# Designing a minibinder against an HTH marR-type domain-containing protein

The target was an HTH marR-type domain-containing protein from the Terrabacteria group, possibly a single domain of it.

Target sequence: MSKNEHLHNVETIMKEMLEIQYKSKMFVNLLSEGESLSQNQLILLLQLKINGGMKATEIAEFFSVTPGAVTSMCDKLEKLELVERVREKEDRRVVKMVLTNSGELKVQDLFLKFPQEKLIDLATILHEVNQLMKKII

Starting binder: MTLREAFRMQARQVMGDNDKKAEEVTRLLMEMYNAAADGDADRFIKAMRRLGKLIGFNPPKLERYVKEVEEDPDKALIALIKLLMSMQYMQVQ

All structures and binding outcomes described here were computed, and none was measured.

## Round 1: Ala6→Glu

Ala6→Glu, in the binder's first helix, was predicted to be harmless. Alanine only grazed target Lys15 and Leu18, and glutamate did no more, forming no salt bridge with the lysine. The starting binder remained the reference, the best design so far and the basis for the next round.

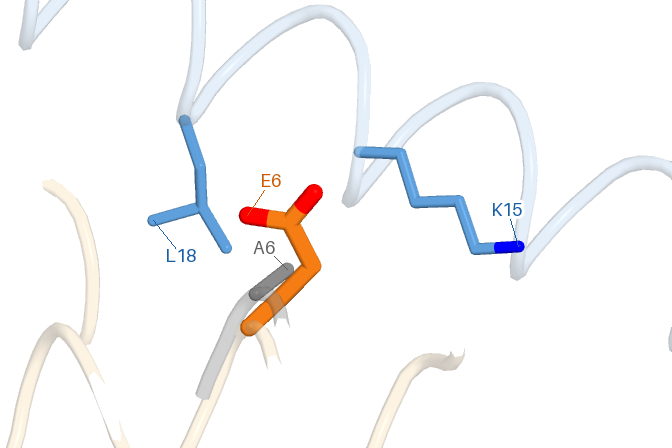
Ala6→Glu, with the old side chain in gray, the new one in orange, and target Lys15 and Leu18 in blue. Throughout, dashed lines are the polar contacts of just the one model drawn; the text counts only contacts that most of the models share.

## Round 2: Met90→Leu

With Met90→Leu in the binder's C-terminal loop, predicted affinity was higher, and this became the reference. Methionine had lain against target Ser64 and Val65. Leucine kept only the Val65 contact, while binder Gln88 gained a hydrogen bond to target Gln21. A branched, less flexible hydrophobic side chain may have suited the valine better.

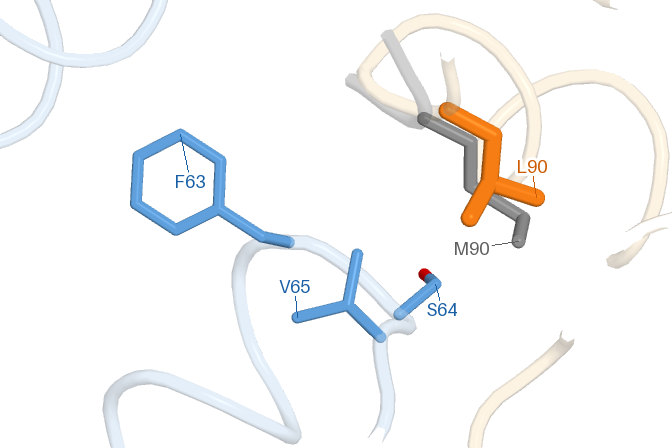
Met90→Leu beside target Phe63, Ser64 and Val65.

## Round 3: Lys61→His + Arg64→Glu

Lys61→His + Arg64→Glu, both in binder helix 4, was expected to hurt. Lysine had hydrogen-bonded to target Ser64 and the backbone of target Glu61, whose side chain formed a salt bridge with the arginine. Neither replacement held a lasting contact, and binder Asn58 lost its grip on Ser64. Shorter reach and charge reversal were both plausible causes, but could not be separated. The pair was dropped.

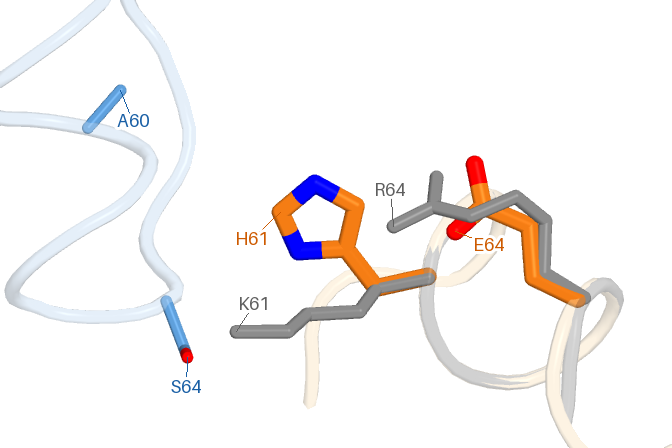
Lys61→His + Arg64→Glu near target Ala60 and Ser64, with the old binder laid onto the new pose.

## Round 4: Tyr89→Pro

Tyr89→Pro, in the binder's C-terminal loop, was computed to be strongly unfavorable. The backbone hydrogen bond to target Asn40 survived, but the ring's contacts with target Ile43, Phe62 and Phe63 vanished. Proline was probably too small to cover this hydrophobic patch, and new backbone hydrogen bonds elsewhere did not compensate. Tyrosine stayed.

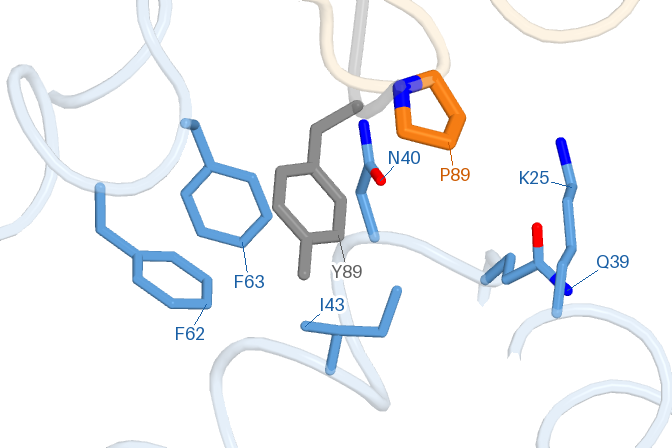
Tyr89→Pro among target Asn40, Ile43, Phe62 and Phe63.

## Round 5: Tyr33→Ile + Gly56→Leu

Tyr33→Ile + Gly56→Leu left predicted affinity about the same. In binder helix 2, isoleucine preserved tyrosine's contact with target Met14 but lost the one with Glu11. The loop leucine, like glycine, merely brushed target Ser64, Val65 and Thr66. Both positions seemed tolerant, at least in this combination, and the reference was unchanged.

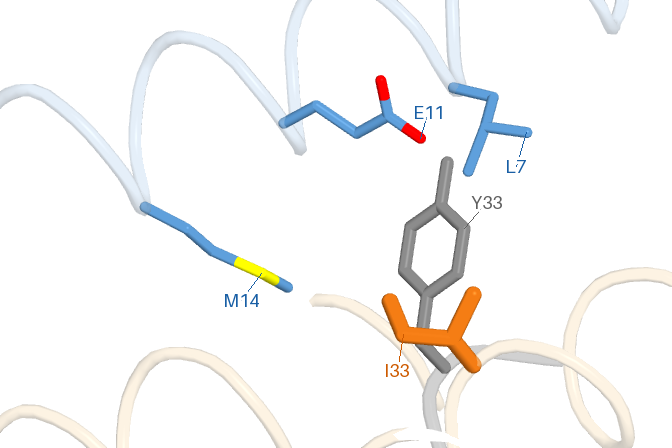
Tyr33→Ile with target Leu7, Glu11 and Met14.

## Round 6: Leu3→His + Ala37→Lys

The Leu3→His + Ala37→Lys variant was expected to be a weaker binder and was set aside. Leucine, in binder helix 1, had nestled against target Glu11, Met14 and Lys15, a surface the more polar histidine hardly reached. In helix 2, lysine kept alanine's contact with target Leu7 but lost a backbone hydrogen bond to target Lys3. Either loss could have mattered.

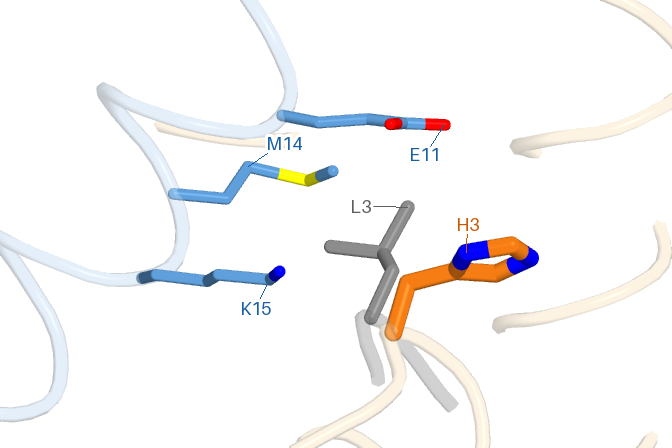
Leu3→His facing target Glu11, Met14 and Lys15.

## Round 7: Leu80→Trp

Leu80→Trp, in binder helix 5, was predicted to be harmful. Both side chains touched target Met14, but binder Leu84 lost contact with target Met17, and binder Gln88 lost its hydrogen bond to target Gln21. The bulky indole may have nudged the helix out of place. Leucine was retained.

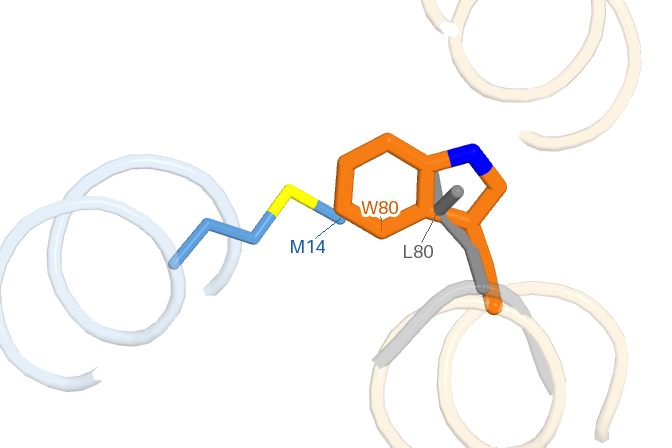
Leu80→Trp next to target Met14.

## Round 8: Ser86→Phe

Predicted affinity was far lower with Ser86→Phe, also in binder helix 5. Serine had made a backbone hydrogen bond to target Ser64. The variant could not be placed reliably on the target, so crowding of this close approach by the ring was only a possible explanation. The reference stood.

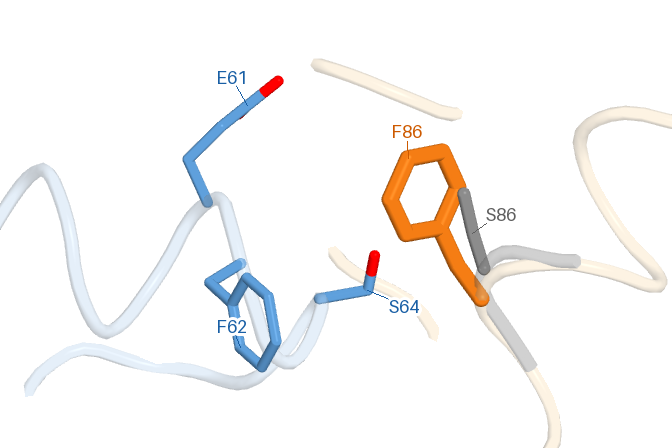
Ser86→Phe with target Glu61, Phe62 and Ser64.

## Round 9: Phe57→Asn

The binder loop substitution Phe57→Asn was expected to hurt badly and was discarded. Phenylalanine had rested against target Ser64, whereas asparagine yielded no trustworthy model of the complex. The ring may have braced the loop, helping binder Asn58 to hydrogen-bond with the target backbone.

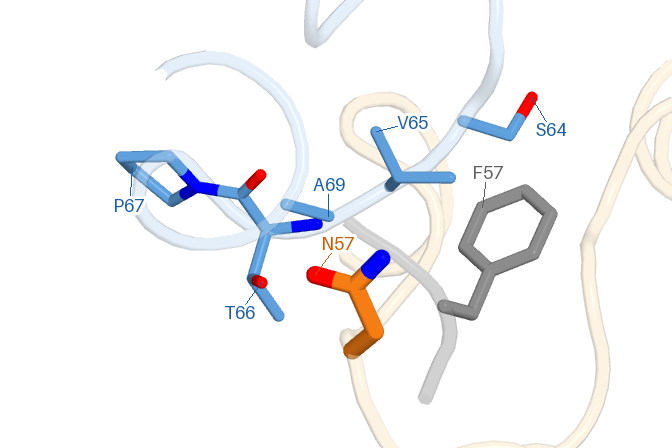
Phe57→Asn near target Ser64, Val65 and Thr66, with the variant laid onto the earlier design's pose.

## Round 10: Ala6→Trp

Ala6→Trp, in binder helix 1, was computed to be unfavorable. Tryptophan pressed against target Lys15 and Leu18, which alanine had only skimmed. However, binder Met1 lost its backbone hydrogen bond to Lys15, and binder Leu84 parted from target Met17. The added bulk apparently cost more than it gained, and alanine stayed.

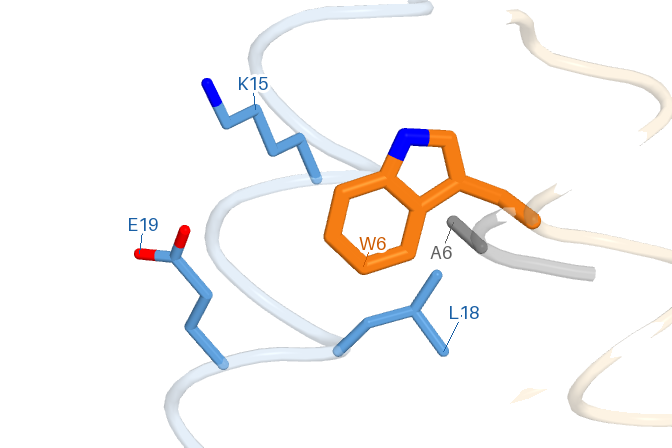
Ala6→Trp alongside target Lys15, Leu18 and Glu19.

## Round 11: Met1→Tyr + Leu77→Phe

The Met1→Tyr + Leu77→Phe variant was expected to be a stronger binder and became the reference. At the binder's N-terminus, tyrosine kept the backbone hydrogen bond to target Lys15 and also leaned against that residue. In helix 5, phenylalanine touched target Val10, as leucine had, and reached Leu7 too. Broader aromatic surfaces may have outweighed a lost hydrogen bond between binder Ala37 and target Lys3, though neither substitution could be credited alone.

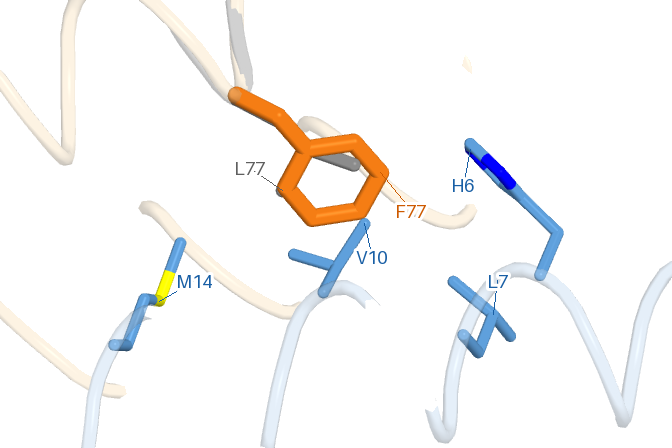
Leu77→Phe among target His6, Leu7, Val10 and Met14.

## Round 12: Arg64→His

Arg64→His, in binder helix 4, was predicted to be very harmful. The shorter, mostly neutral histidine lost the salt bridge to target Glu61. Binder Lys61 formed one instead, but binder Tyr1 and Leu3 lost packing against target Lys15 and Met14, respectively. Together with round 3, this suggested a need for arginine's reach and positive charge. Arginine was kept.

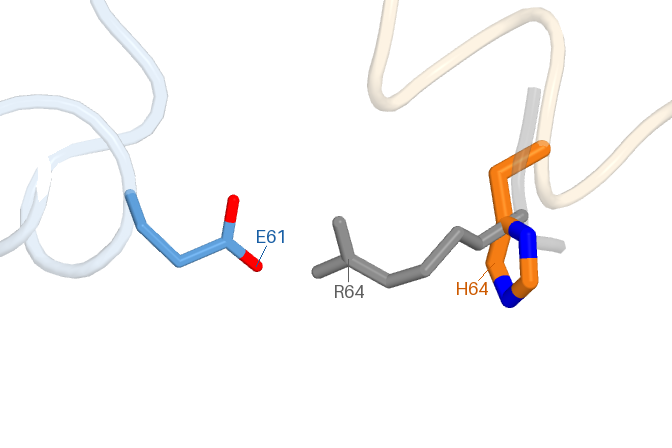
Arg64→His opposite target Glu61.

## Round 13: Gln10→Lys

Gln10→Lys, in binder helix 1, was computed to be favorable and joined the reference. Lysine maintained glutamine's contact with target Leu18 and added a hydrogen bond to target Gln21, which also gained one with the backbone of binder Leu84. Its long aliphatic stem probably suited the leucine while delivering an amino group to the glutamine.

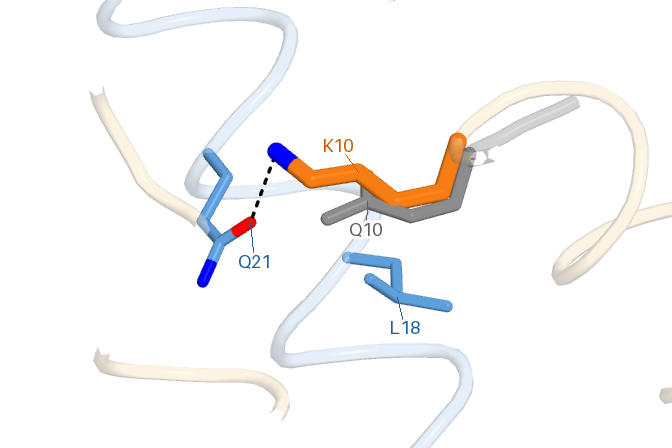
Gln10→Lys with target Leu18 and Gln21.

## Round 14: Phe7→Ala

With Phe7→Ala in helix 1, the design was expected to be a much weaker binder. The ring had covered target Met14 and Leu18, and alanine's methyl group held neither. This likely left a gap in the hydrophobic center of the interface. Phenylalanine remained.

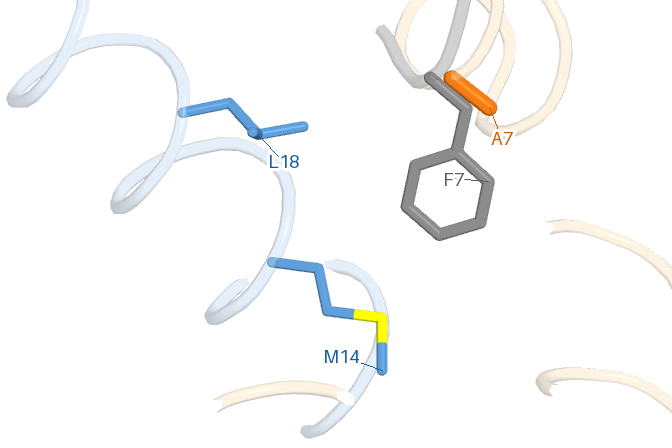
Phe7→Ala facing target Met14 and Leu18.

## Round 15: Ala6→Glu

Ala6→Glu, repeated in binder helix 1 of the current reference, gave lower predicted affinity and was not adopted. Where alanine had lightly touched target Lys15 and Leu18, glutamate now lay near the like charge of target Glu19, and binder Tyr1 lost its packing against Lys15. That close approach had not appeared in round 1, so any repulsion seemed to depend on the surrounding design.

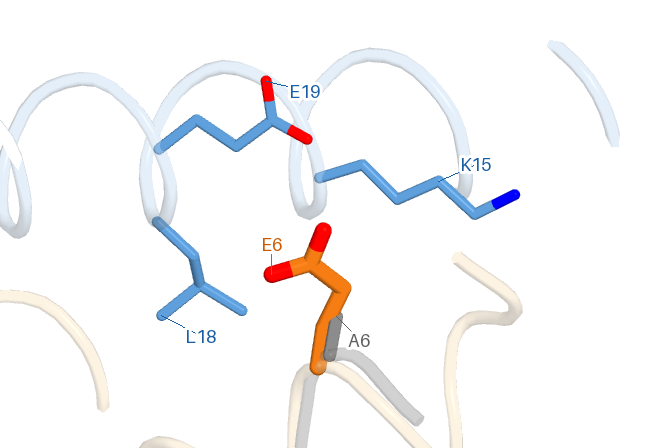
Ala6→Glu beside target Lys15, Leu18 and Glu19.

## Round 16: Leu84→Tyr

Leu84→Tyr, in binder helix 5, was computed to be highly unfavorable. Tyrosine still met target Met14 and Leu18, but the backbone hydrogen bond to target Gln21 shifted to binder Met85, and binder Phe7 lost contact with Leu18. The larger ring probably crowded an already filled site. Leucine stayed.

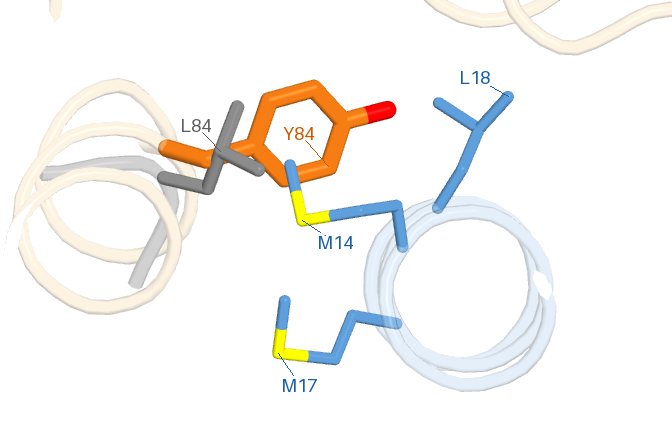
Leu84→Tyr among target Met14, Met17 and Leu18.

## Round 17: Arg4→Glu

Arg4→Glu, in binder helix 1, was expected to make little difference. Neither residue engaged the target consistently, which probably explained why a charge reversal was tolerated. The reference did not change.

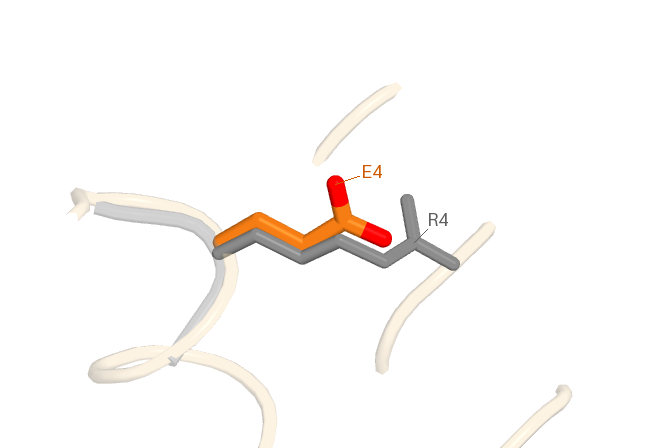
Arg4→Glu, with no target residue close enough to be drawn.

## The final design

The best design was the reference from round 13, carrying Met1→Tyr + Gln10→Lys + Leu77→Phe + Met90→Leu. Its predicted affinity was far higher than that of the starting binder, and its interface was modelled with confidence.

Final binder: YTLREAFRMKARQVMGDNDKKAEEVTRLLMEMYNAAADGDADRFIKAMRRLGKLIGFNPPKLERYVKEVEEDPDKAFIALIKLLMSMQYLQVQ

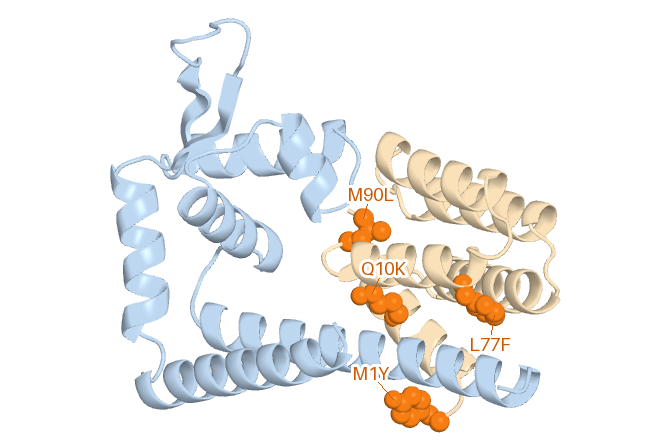
The whole final complex, with the target in pale blue, the binder in pale orange, and side chains that differ from the start as orange spheres.

## What this target wants from a binder

The predictions favored closely fitted hydrophobic side chains along the target helix bearing Leu7, Val10, Met14, Met17 and Leu18. On the binder, that meant a large ring at Phe7 but moderate size at Leu80 and Leu84, with Lys10 linking target Leu18 to Gln21. Support for binder Tyr1, Leu3 and Phe77 came only from paired substitutions.

Around target Glu61 to Val65, the predictions favored a binder with a long positive side chain at Arg64, aromatic rings at Phe57 and Tyr89, a small residue at Ser86 and a branched hydrophobic one at Leu90. Binder Asn58 and Lys61 supplied hydrogen bonds to the same stretch.

The predictions argued against removing the binder's rings at positions 7, 57 and 89, giving up the Arg64 salt bridge, or putting bulky aromatics at positions 6, 80, 84 and 86. An acid at position 6, near target Glu19, was at best neutral.